# Tuning a minibinder against a Streptomycetaceae polyketide cyclase family protein

The target, a protein annotated as polyketide cyclase / dehydrase and lipid transport: MPDAADEPPDIHWPAGFTPDRADCYSGARITVAAPAPRVFDLLVAAGGWPAWLPGVTGVRFHGACAGPLRQHDSFELLLAERHRFEVLVAELVPHRRLGLSGIAGGLQLYHAWLLTPSSGGHTLVASELVARGTTATAIREAPPVWANRLNARWLTGLRERTEAGGP

The starting design, a 72-residue minibinder: MKIKEVIDELYEKFKGILTNAKLTERGNVFFEIKKGEKVNLFFLTKEDFKTMSKKEIFKRVKKEVKKVFGNQ

Predicted structure:
């Protein structure tokens, strides 16, 4: 993913999960030709993620969640059918911010989405992920292909889904 | 150990600072700690609750609470 925007996004990192203190970090951004509310509606419709987020093979809600995500909702995320994350919605500001806190074995994640309206009814979407733990340390020491590639594919998937405009 | 009772005691000990503690179906607990604009998030796993005493759990939560006071 090209790092064309030089300014760090205004993400509300939890203490101890800032990029400079993380064991692994990935940050990317993309411009989407749609207004922020439309982009955000797709993000919070987590039950639909397997249809357009590469590598996500399942989402199982904790409780009877049928609508969009709300702050403090929790769910399980299956990534490549190998990683089962328990995820908590830690921050949700409609049309602007989605912060997801996750755990899978020895891996602790914080994944932040930030939407910034731009000219022409477009949205700049930042997606930033930090990881900590013994698994995150091993990932950091390997070539940094996995996290960056996944993040880039997620942003592209979001853009393609949003811009298709369909039901 | 009754995790919900421990959570209730943690809320009392850290009243006004521990702002969320969510027990999941897998037995993990997400904790949210806030002081002004500073937020800390951490987890204790089901295994942590099996292997740690209540005193150790409180010590760990206290350690995480300290991170929102700026002196780490």
């Amino acid at each position: 993913m090209p790092d064309a925007a030089d300014e760090p996004p205004d993400i509300h990192w939890p203490a101890g999960f800032t990029p400079d203190r993380a064991d692994c970090y990935s940050g990317a951004r993309i411009t989407v030709a749609a207004p922020a509310p439309r982009v955000f509606d797709l993000l919070v419709a987590a039950g639909g993620w397997p249809a357009w987020l590469p590598g996500v093979t399942g989402v199982r809600f904790h409780g009877a969640c049928a609508g969009p995500l709300r702050q403090h909702d929790s769910f399980e995320l299956l990534l490549a059918e190998r990683h089962r994350f328990e995820v908590l919605v830690a921050e949700l500001v409609p049309h602007r911010r989605l912060g997801l806190s996750g755990i899978a074995g020895g891996l602790q994640l914080y994944h932040a989405w930030l939407l910034t309206p731009s000219s022409g009814g477009h949205t700049l979407v930042a997606s930033e992920l930090v990881a900590r733990g013994t698994t995150a340390t091993a990932i950091r020491e390997a070539p940094p292909v996995w996290a960056n590639r996944l993040n880039a594919r997620w942003l592209t998937g979001l853009r393609e889904r949003t811009e298709a405009g369909g039901p | 150990m009754k995790i919900k009772e421990v959570i209730d005691e943690l809320y009392e000990k850290f009243k006004g600072i521990l702002t969320n503690a969510k027990l999941t179906e897998r037995g993990n607990v997400f904790f949210e700690i806030k002081k002004g604009e500073k937020v800390n998030l951490f987890f204790l796993t089901k295994e942590d609750f099996k292997t740690m005493s209540k005193k150790e759990i409180f010590k760990r939560v206290k350690k995480e609470v300290k991170k929102v006071f700026g002196n780490q």

The site is mostly a face of the target's β-sheet. It has a polar stretch with His72, Ser74, Glu76, Arg84 and Glu86, and a less polar stretch around Leu88, Ala90, Ser101 and Ile103. Nearby lies a target loop carrying Pro14, Ala15 and Gly16. The binder meets this surface with three strands, the third of which makes a backbone hydrogen bond to that loop.

Nobody has measured binding here: every structure and every effect comes from a predictive model. Each mutant is built on the running best and compared with it, beginning with the starting design.

Mutant 1. Glu25→Asp leaves computed binding about where it was. In this binder loop, the glutamate forms a salt bridge with target Arg60 and rests against His62. The shorter aspartate keeps the His62 contact but gives up the bridge, which suggests that the ion pair contributes little. The starting design remains the running best.

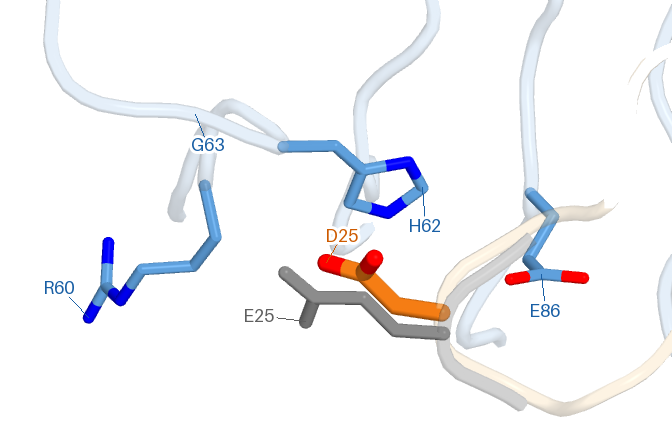
Glu25→Asp near target Arg60, His62 and Glu86, with the old side chain in gray, the new one in orange and target residues in blue. These views use one predicted model apiece and draw its polar contacts as dashes; a bond that most other predictions lack is treated as absent in the text.

Mutant 2. With Phe30→Ala and Phe43→Leu, computed binding goes down. Phe30, on the binder's second strand, covers target Glu86, Val87, Leu88 and Ile103, while Phe43, on the third, covers Ser101, Gly102, Ile103 and Gln108. Without the two rings, the model cannot place the binder reliably. Lost hydrophobic coverage is a likely reason, though the two mutations cannot be judged separately here.

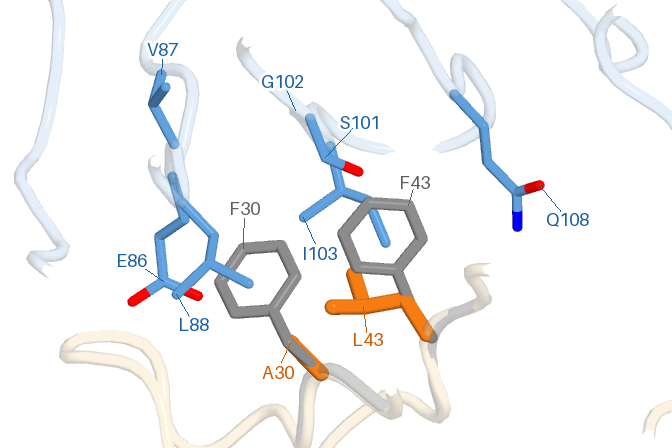
Phe30→Ala and Phe43→Leu laid onto the earlier pose, with target Glu86, Leu88, Ile103 and Gln108.

Mutant 3. Arg26→Thr and Asn28→Phe together send computed binding down. The binder's loop residue Arg26 lies against target Glu86, close to the like charge of Arg84, and Asn28, on the second strand, hydrogen-bonds to Glu86. The mutant has no dependable pose to inspect. Phenylalanine cannot supply that hydrogen bond, so the acidic target residue may be left short of polar partners.

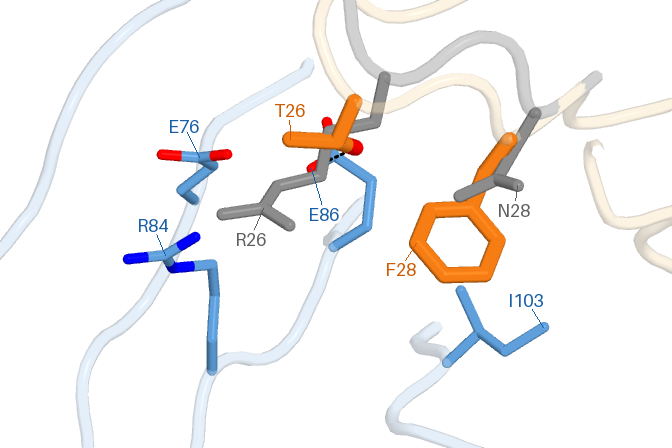
Arg26→Thr and Asn28→Phe beside target Glu76, Arg84, Glu86 and Ile103.

Mutant 4. Leu41→Gln takes computed binding up sharply. On the binder's third strand, leucine sits against target Pro14 and Tyr110, whereas glutamine hydrogen-bonds to Ser101. Its neighbors adjust too: binder Asn40 gains a hydrogen bond to the backbone of target Gly16, and Phe43 reaches Leu88, although Phe30 loses some packing. A polar side chain at this partly polar spot may help the whole strand settle. This mutant becomes the running best.

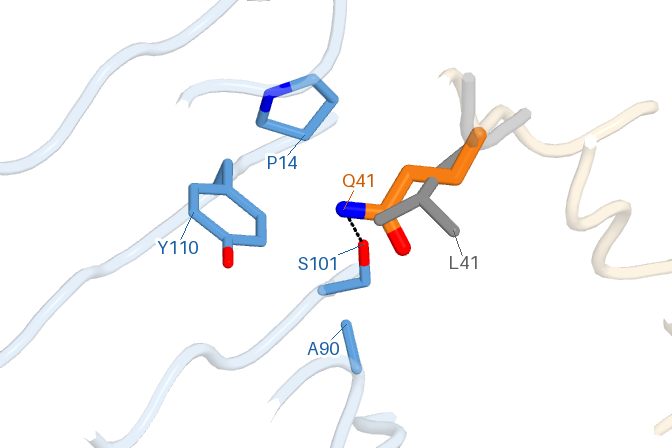
Leu41→Gln among target Pro14, Ala90, Ser101 and Tyr110.

Mutant 5. Computed binding goes down steeply with Arg26→Glu. In the running best, the binder's arginine forms a salt bridge with target Glu76 while lying near Arg84. Glutamate reverses the arrangement, pairing with Arg84 and facing the like charge of Glu76. Counting salt bridges would call that an even trade, but target Glu86 is also adjacent, so the patch probably favors a positive charge overall.

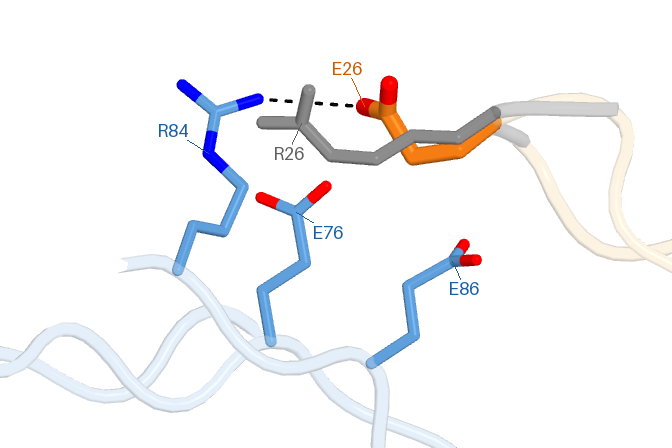
Arg26→Glu with target Glu76, Arg84 and Glu86.

Mutant 6. Phe43→Leu, this time alone, brings computed binding a long way down. The binder's ring spans target Leu88, Ser101, Gly102, Ile103 and Gln108, but leucine only grazes Gln108. The pose shifts, and binder Val39 and Asn40 lose their hold on target Ala15. Leucine is hydrophobic too, so the trouble is more likely its shape than its chemistry.

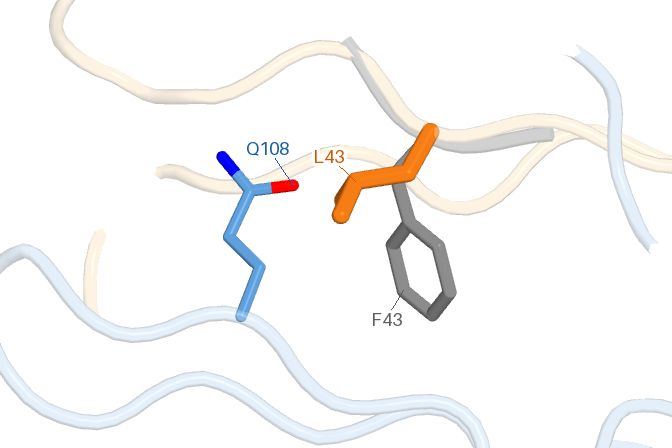
Phe43→Leu near target Gln108, with the old binder laid onto the new pose.

Mutant 7. Combining Phe43→Val with Lys67→Leu moves computed binding up. Valine's packing narrows to target Ile103. On the binder's third helix, Lys67 sits near the like charge of target Arg132, and leucine removes that pairing and settles against Ala15. Relief of repulsion could explain the gain, as could the β-branched valine's taste for strands, but neither mutation is isolated. The gain comes even though binder Gln41 loses its hydrogen bond to target Ser101. The running best now carries Gln41, Val43 and Leu67.

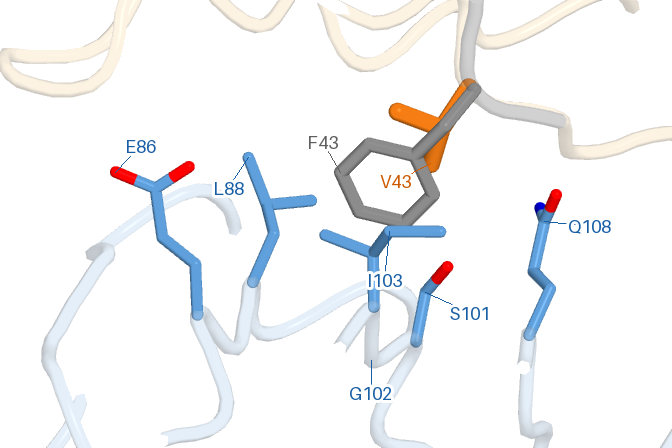
Phe43→Val with target Leu88, Ser101, Ile103 and Gln108.

Mutant 8. Under Glu25→His and Asn40→Trp, computed binding goes down heavily. Binder Glu25 had its salt bridge to target Arg60, while Asn40, on the third strand, lay against Ala15 and hydrogen-bonded to the Gly16 backbone. No trustworthy pose emerges for the mutant. A bulky indole may not fit against the target loop, though the histidine could share the responsibility.

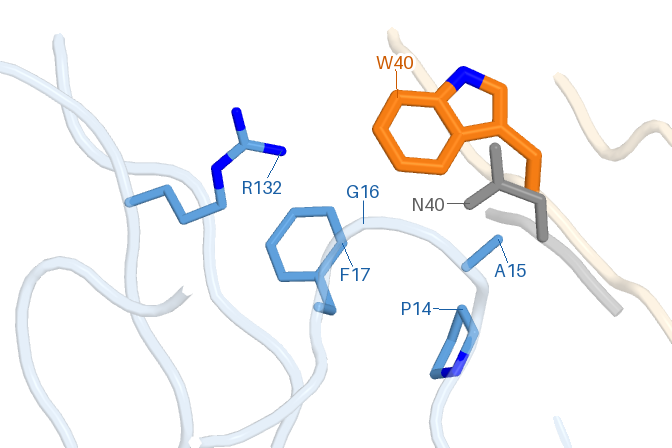
Asn40→Trp beside target Pro14, Ala15, Gly16, Phe17 and Arg132.

Mutant 9. Asn40→Val by itself drives computed binding far down. Valine has no polar group to offer the backbone of target Gly16, and it hardly reaches Ala15. Binder Leu67 also comes away from Ala15, and Thr45 from target Ile103. The asparagine's small amide appears to steady more of the interface than its own contacts would suggest.

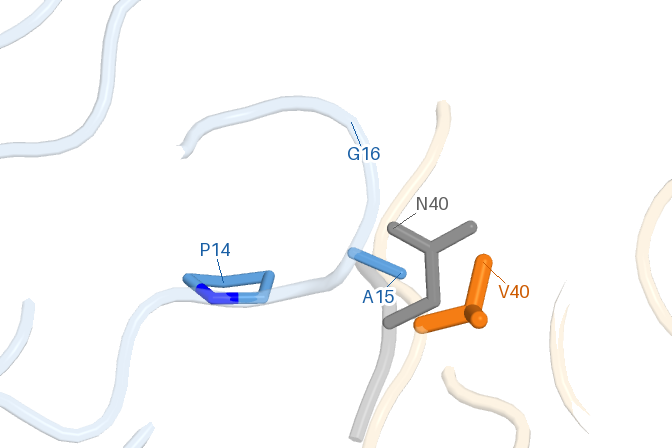
Asn40→Val next to target Pro14, Ala15 and Gly16.

Mutant 10. The pair Glu25→Arg and Asn40→Gln pushes computed binding down by a wide margin. Binder Arg25 still touches target His62 but cannot pair with Arg60. Gln40 keeps an amide, one carbon farther out, and bonds to the backbone of target Ala15 instead of Gly16. Meanwhile binder Val39 loses its backbone bond to Ala15. The extra length may misalign the strand, although the charge reversal clouds the comparison.

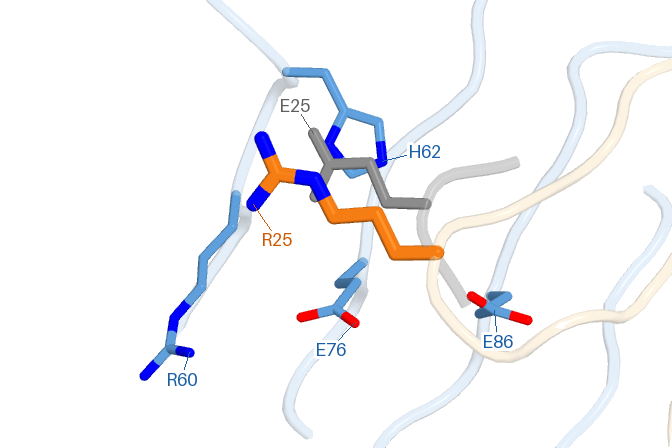
Glu25→Arg with target Arg60, His62, Glu76 and Glu86.

Mutant 11. For Asn40→Leu, computed binding goes down markedly. Leucine is close to asparagine in size and branching, yet it makes no lasting contact with the target. Binder Leu67 leaves target Ala15, and Lys22 loses its hydrogen bonds to His72 and Ser74. Shape alone seems insufficient at position 40, which points to the amide's bond with target Gly16 as the useful feature.

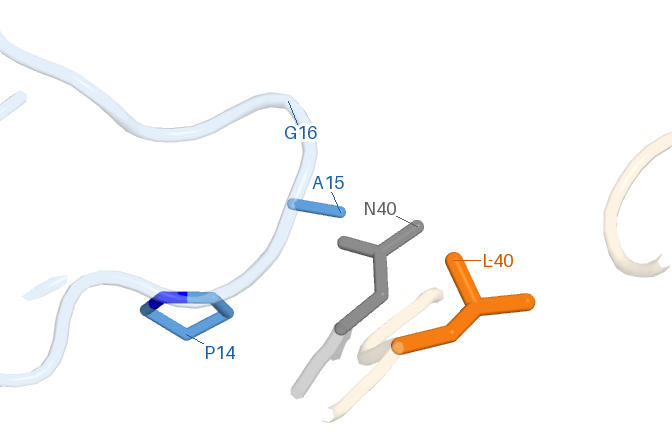
Asn40→Leu facing target Pro14, Ala15 and Gly16.

Mutant 12. Asn40→His with Leu67→Lys gives a large step down in computed binding. Both binder positions previously touched target Ala15, and both now lie against Ile103 in a different pose. Changing two residues that hold the same target loop may have released it, so the new contacts are best read as a sign of displacement.

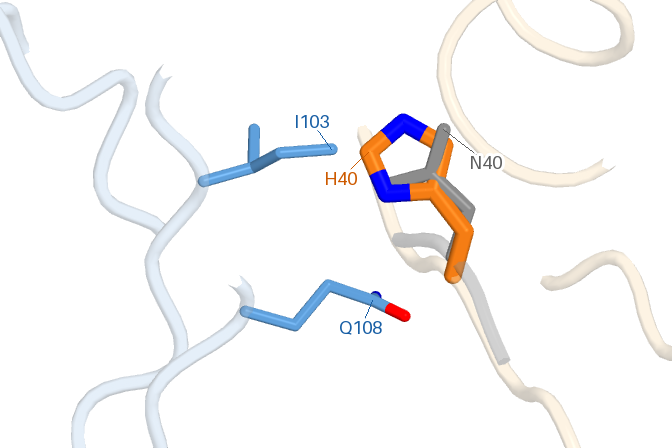
Asn40→His near target Ile103 and Gln108, with the old binder laid onto the new pose.

Mutant 13. Computed binding goes far down when Asn28→Asp joins Leu67→Phe. The binder's Asn28 hydrogen bond to target Glu86 gives way to two negative charges side by side. Phe67 touches more of the target than leucine does, adding Gly16 and Arg21 to Ala15, but binder Lys22 loses Ser74. Repulsion at Glu86 is a plausible cause, and the ring's own effect remains unknown.

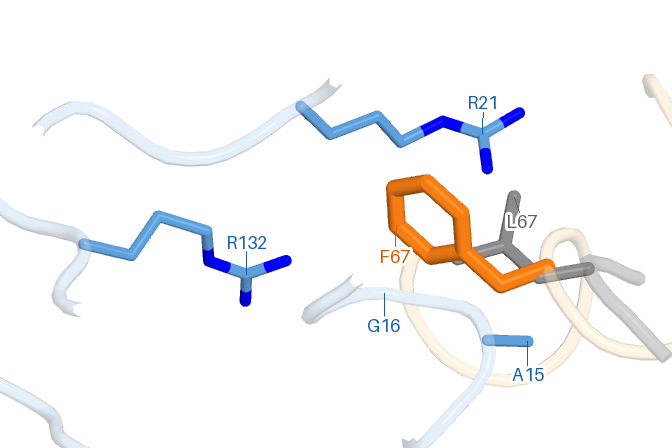
Leu67→Phe with target Ala15, Gly16, Arg21 and Arg132.

Mutant 14. Arg26→Asp and Thr45→Asn take computed binding down substantially. Aspartate forfeits the binder's salt bridge to target Glu76 and puts a negative charge near both Glu76 and Glu86. In the loop after the binder's third strand, Thr45 rests on target Ile103, while asparagine only brushes Ile103 and Gly105. Both could matter, and the result agrees with the drop for glutamate at position 26.

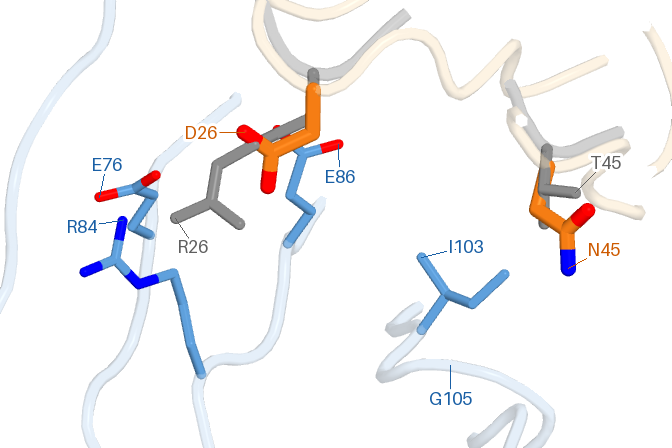
Arg26→Asp and Thr45→Asn with target Glu76, Arg84, Glu86, Ile103 and Gly105.

Mutant 15. With Asn20→Phe and Val39→Thr, computed binding goes up. On the binder's first strand, Asn20 touches only target His72, whereas phenylalanine also covers Leu88, which binder Lys22 now leaves. Thr39 keeps valine's backbone hydrogen bond to target Ala15. A ring on that hydrophobic leucine is the more visible explanation, though the threonine may contribute. Both mutations join the running best.

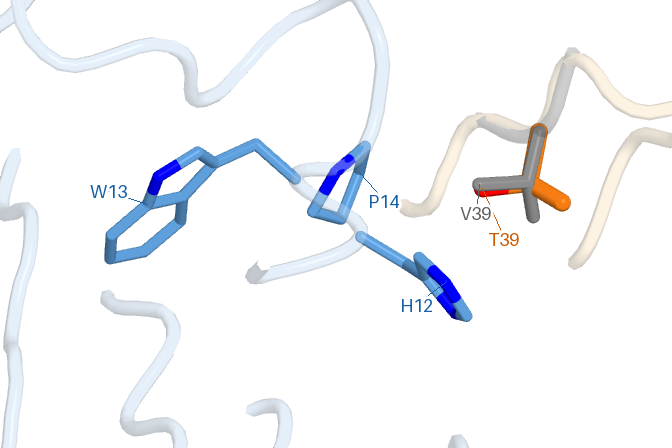
Val39→Thr alongside target His12, Trp13 and Pro14.

Mutant 16. Lys22→Asp plus Thr45→Lys moves computed binding down. From the binder's first strand, Lys22 hydrogen-bonds to target Ser74 and the backbone of His72. Aspartate is short, cannot donate those bonds, and holds no stable contact. Lys45 still lies on target Ile103, as threonine did, so the loss at position 22 looks the likelier cause.

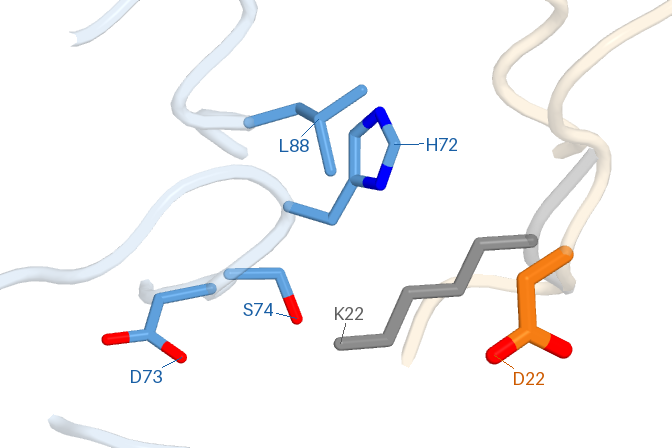
Lys22→Asp near target His72, Asp73, Ser74 and Leu88.

Mutant 17. Putting in Asn40→Arg and Leu67→Lys sends computed binding steeply down. Neither new side chain stays in touch with the target, so their predecessors' packing on Ala15 and the bond to Gly16 disappear. Binder Val43 also loses a backbone hydrogen bond to target Gln108. Long, positive side chains seem a poor match for this loop, perhaps because target Arg132 is nearby.

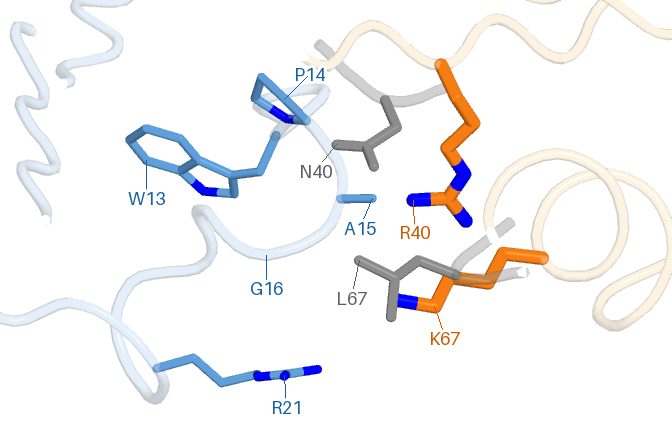
Asn40→Arg and Leu67→Lys beside target Pro14, Ala15, Gly16 and Arg21.

Mutant 18. Glu25→Ala with Gln41→Glu has no clear effect on computed binding. Binder Glu25 only skims target Glu86 by now, so alanine gives up little. Glu41 keeps glutamine's packing on target Pro14 and Ala90 and adds Tyr110. Unless the two effects cancel, position 41 accepts a polar side chain of this shape with or without a charge. The running best is unchanged.

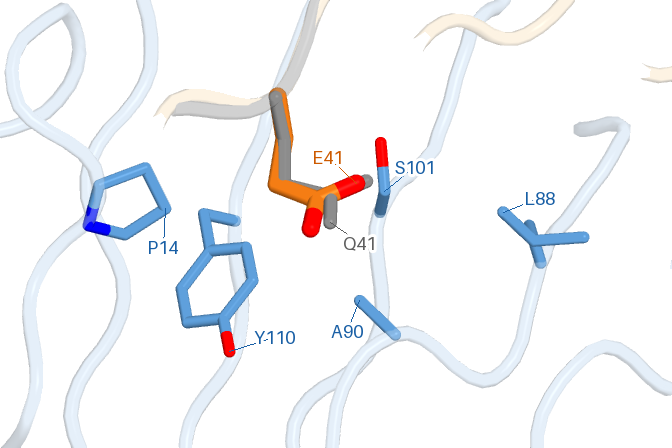
Gln41→Glu among target Pro14, Leu88, Ala90, Ser101 and Tyr110.

Mutant 19. After Gln41→Phe and Val43→Leu, computed binding is down by a great deal. The binder's Phe41 adds contacts with target Leu88 and Ser101. Leu43 touches target Ile103 and Gln108 but lacks valine's backbone bond to Gln108. Binder Phe30 also comes off Ile103, and Lys22 loses its bond to target His72. Two larger side chains may crowd the sheet, which would fit the earlier results for leucine at each position.

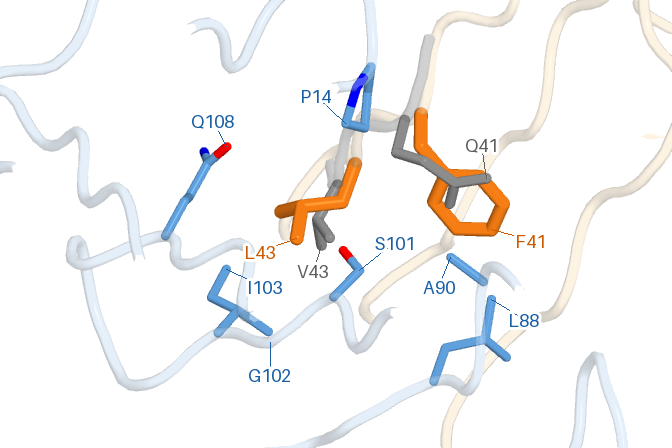
Gln41→Phe and Val43→Leu with target Pro14, Leu88, Ala90, Ser101, Ile103 and Gln108.

The best design overall is mutant 15, which carries Asn20→Phe, Val39→Thr, Leu41→Gln, Phe43→Val and Lys67→Leu. Its computed binding is far above that of the starting design, and its interface is predicted with confidence.

Its sequence: MKIKEVIDELYEKFKGILTFAKLTERGNVFFEIKKGEKTNQFVLTKEDFKTMSKKEIFKRVKKEVKLVFGNQ

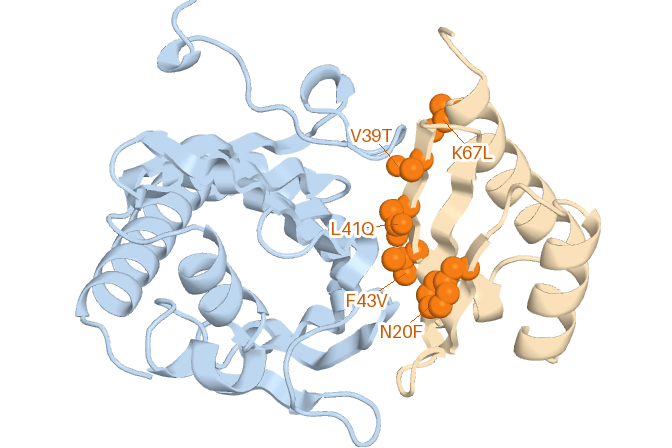
The final complex, with the target in pale blue, the binder in pale orange and side chains that differ from the start as orange spheres.

## What this target wants from a binder

At the target's Pro14–Gly16 loop, the predictions favor a backbone hydrogen bond from binder position 39 and an asparagine at 40 that reaches the Gly16 backbone. Every mutant replacing that asparagine has much lower computed binding, including the two that change nothing else. Leucine at binder position 67 also covers target Ala15, though it was never tested alone.

Over target Leu88 and Ile103, the model favors hydrophobic cover of the proper shape: phenylalanines at binder positions 20 and 30 and valine at 43, each judged only alongside another mutation. Leucine at 43 is one to avoid. Position 41 is predicted to do best with glutamine, and probably as well with glutamate, rather than with leucine or phenylalanine.

On the polar stretch, the predictions favor binder Lys22 for target His72 and Ser74, Arg26 for Glu76, and Asn28 for Glu86. Binder Thr24 and Glu32 add hydrogen bonds to target Glu86 and His72, but were never varied. Position 25 tolerates aspartate or alanine. Acidic side chains at binder positions 22, 26 and 28 all appear in mutants with lower computed binding, and the evidence against them is most direct at 26.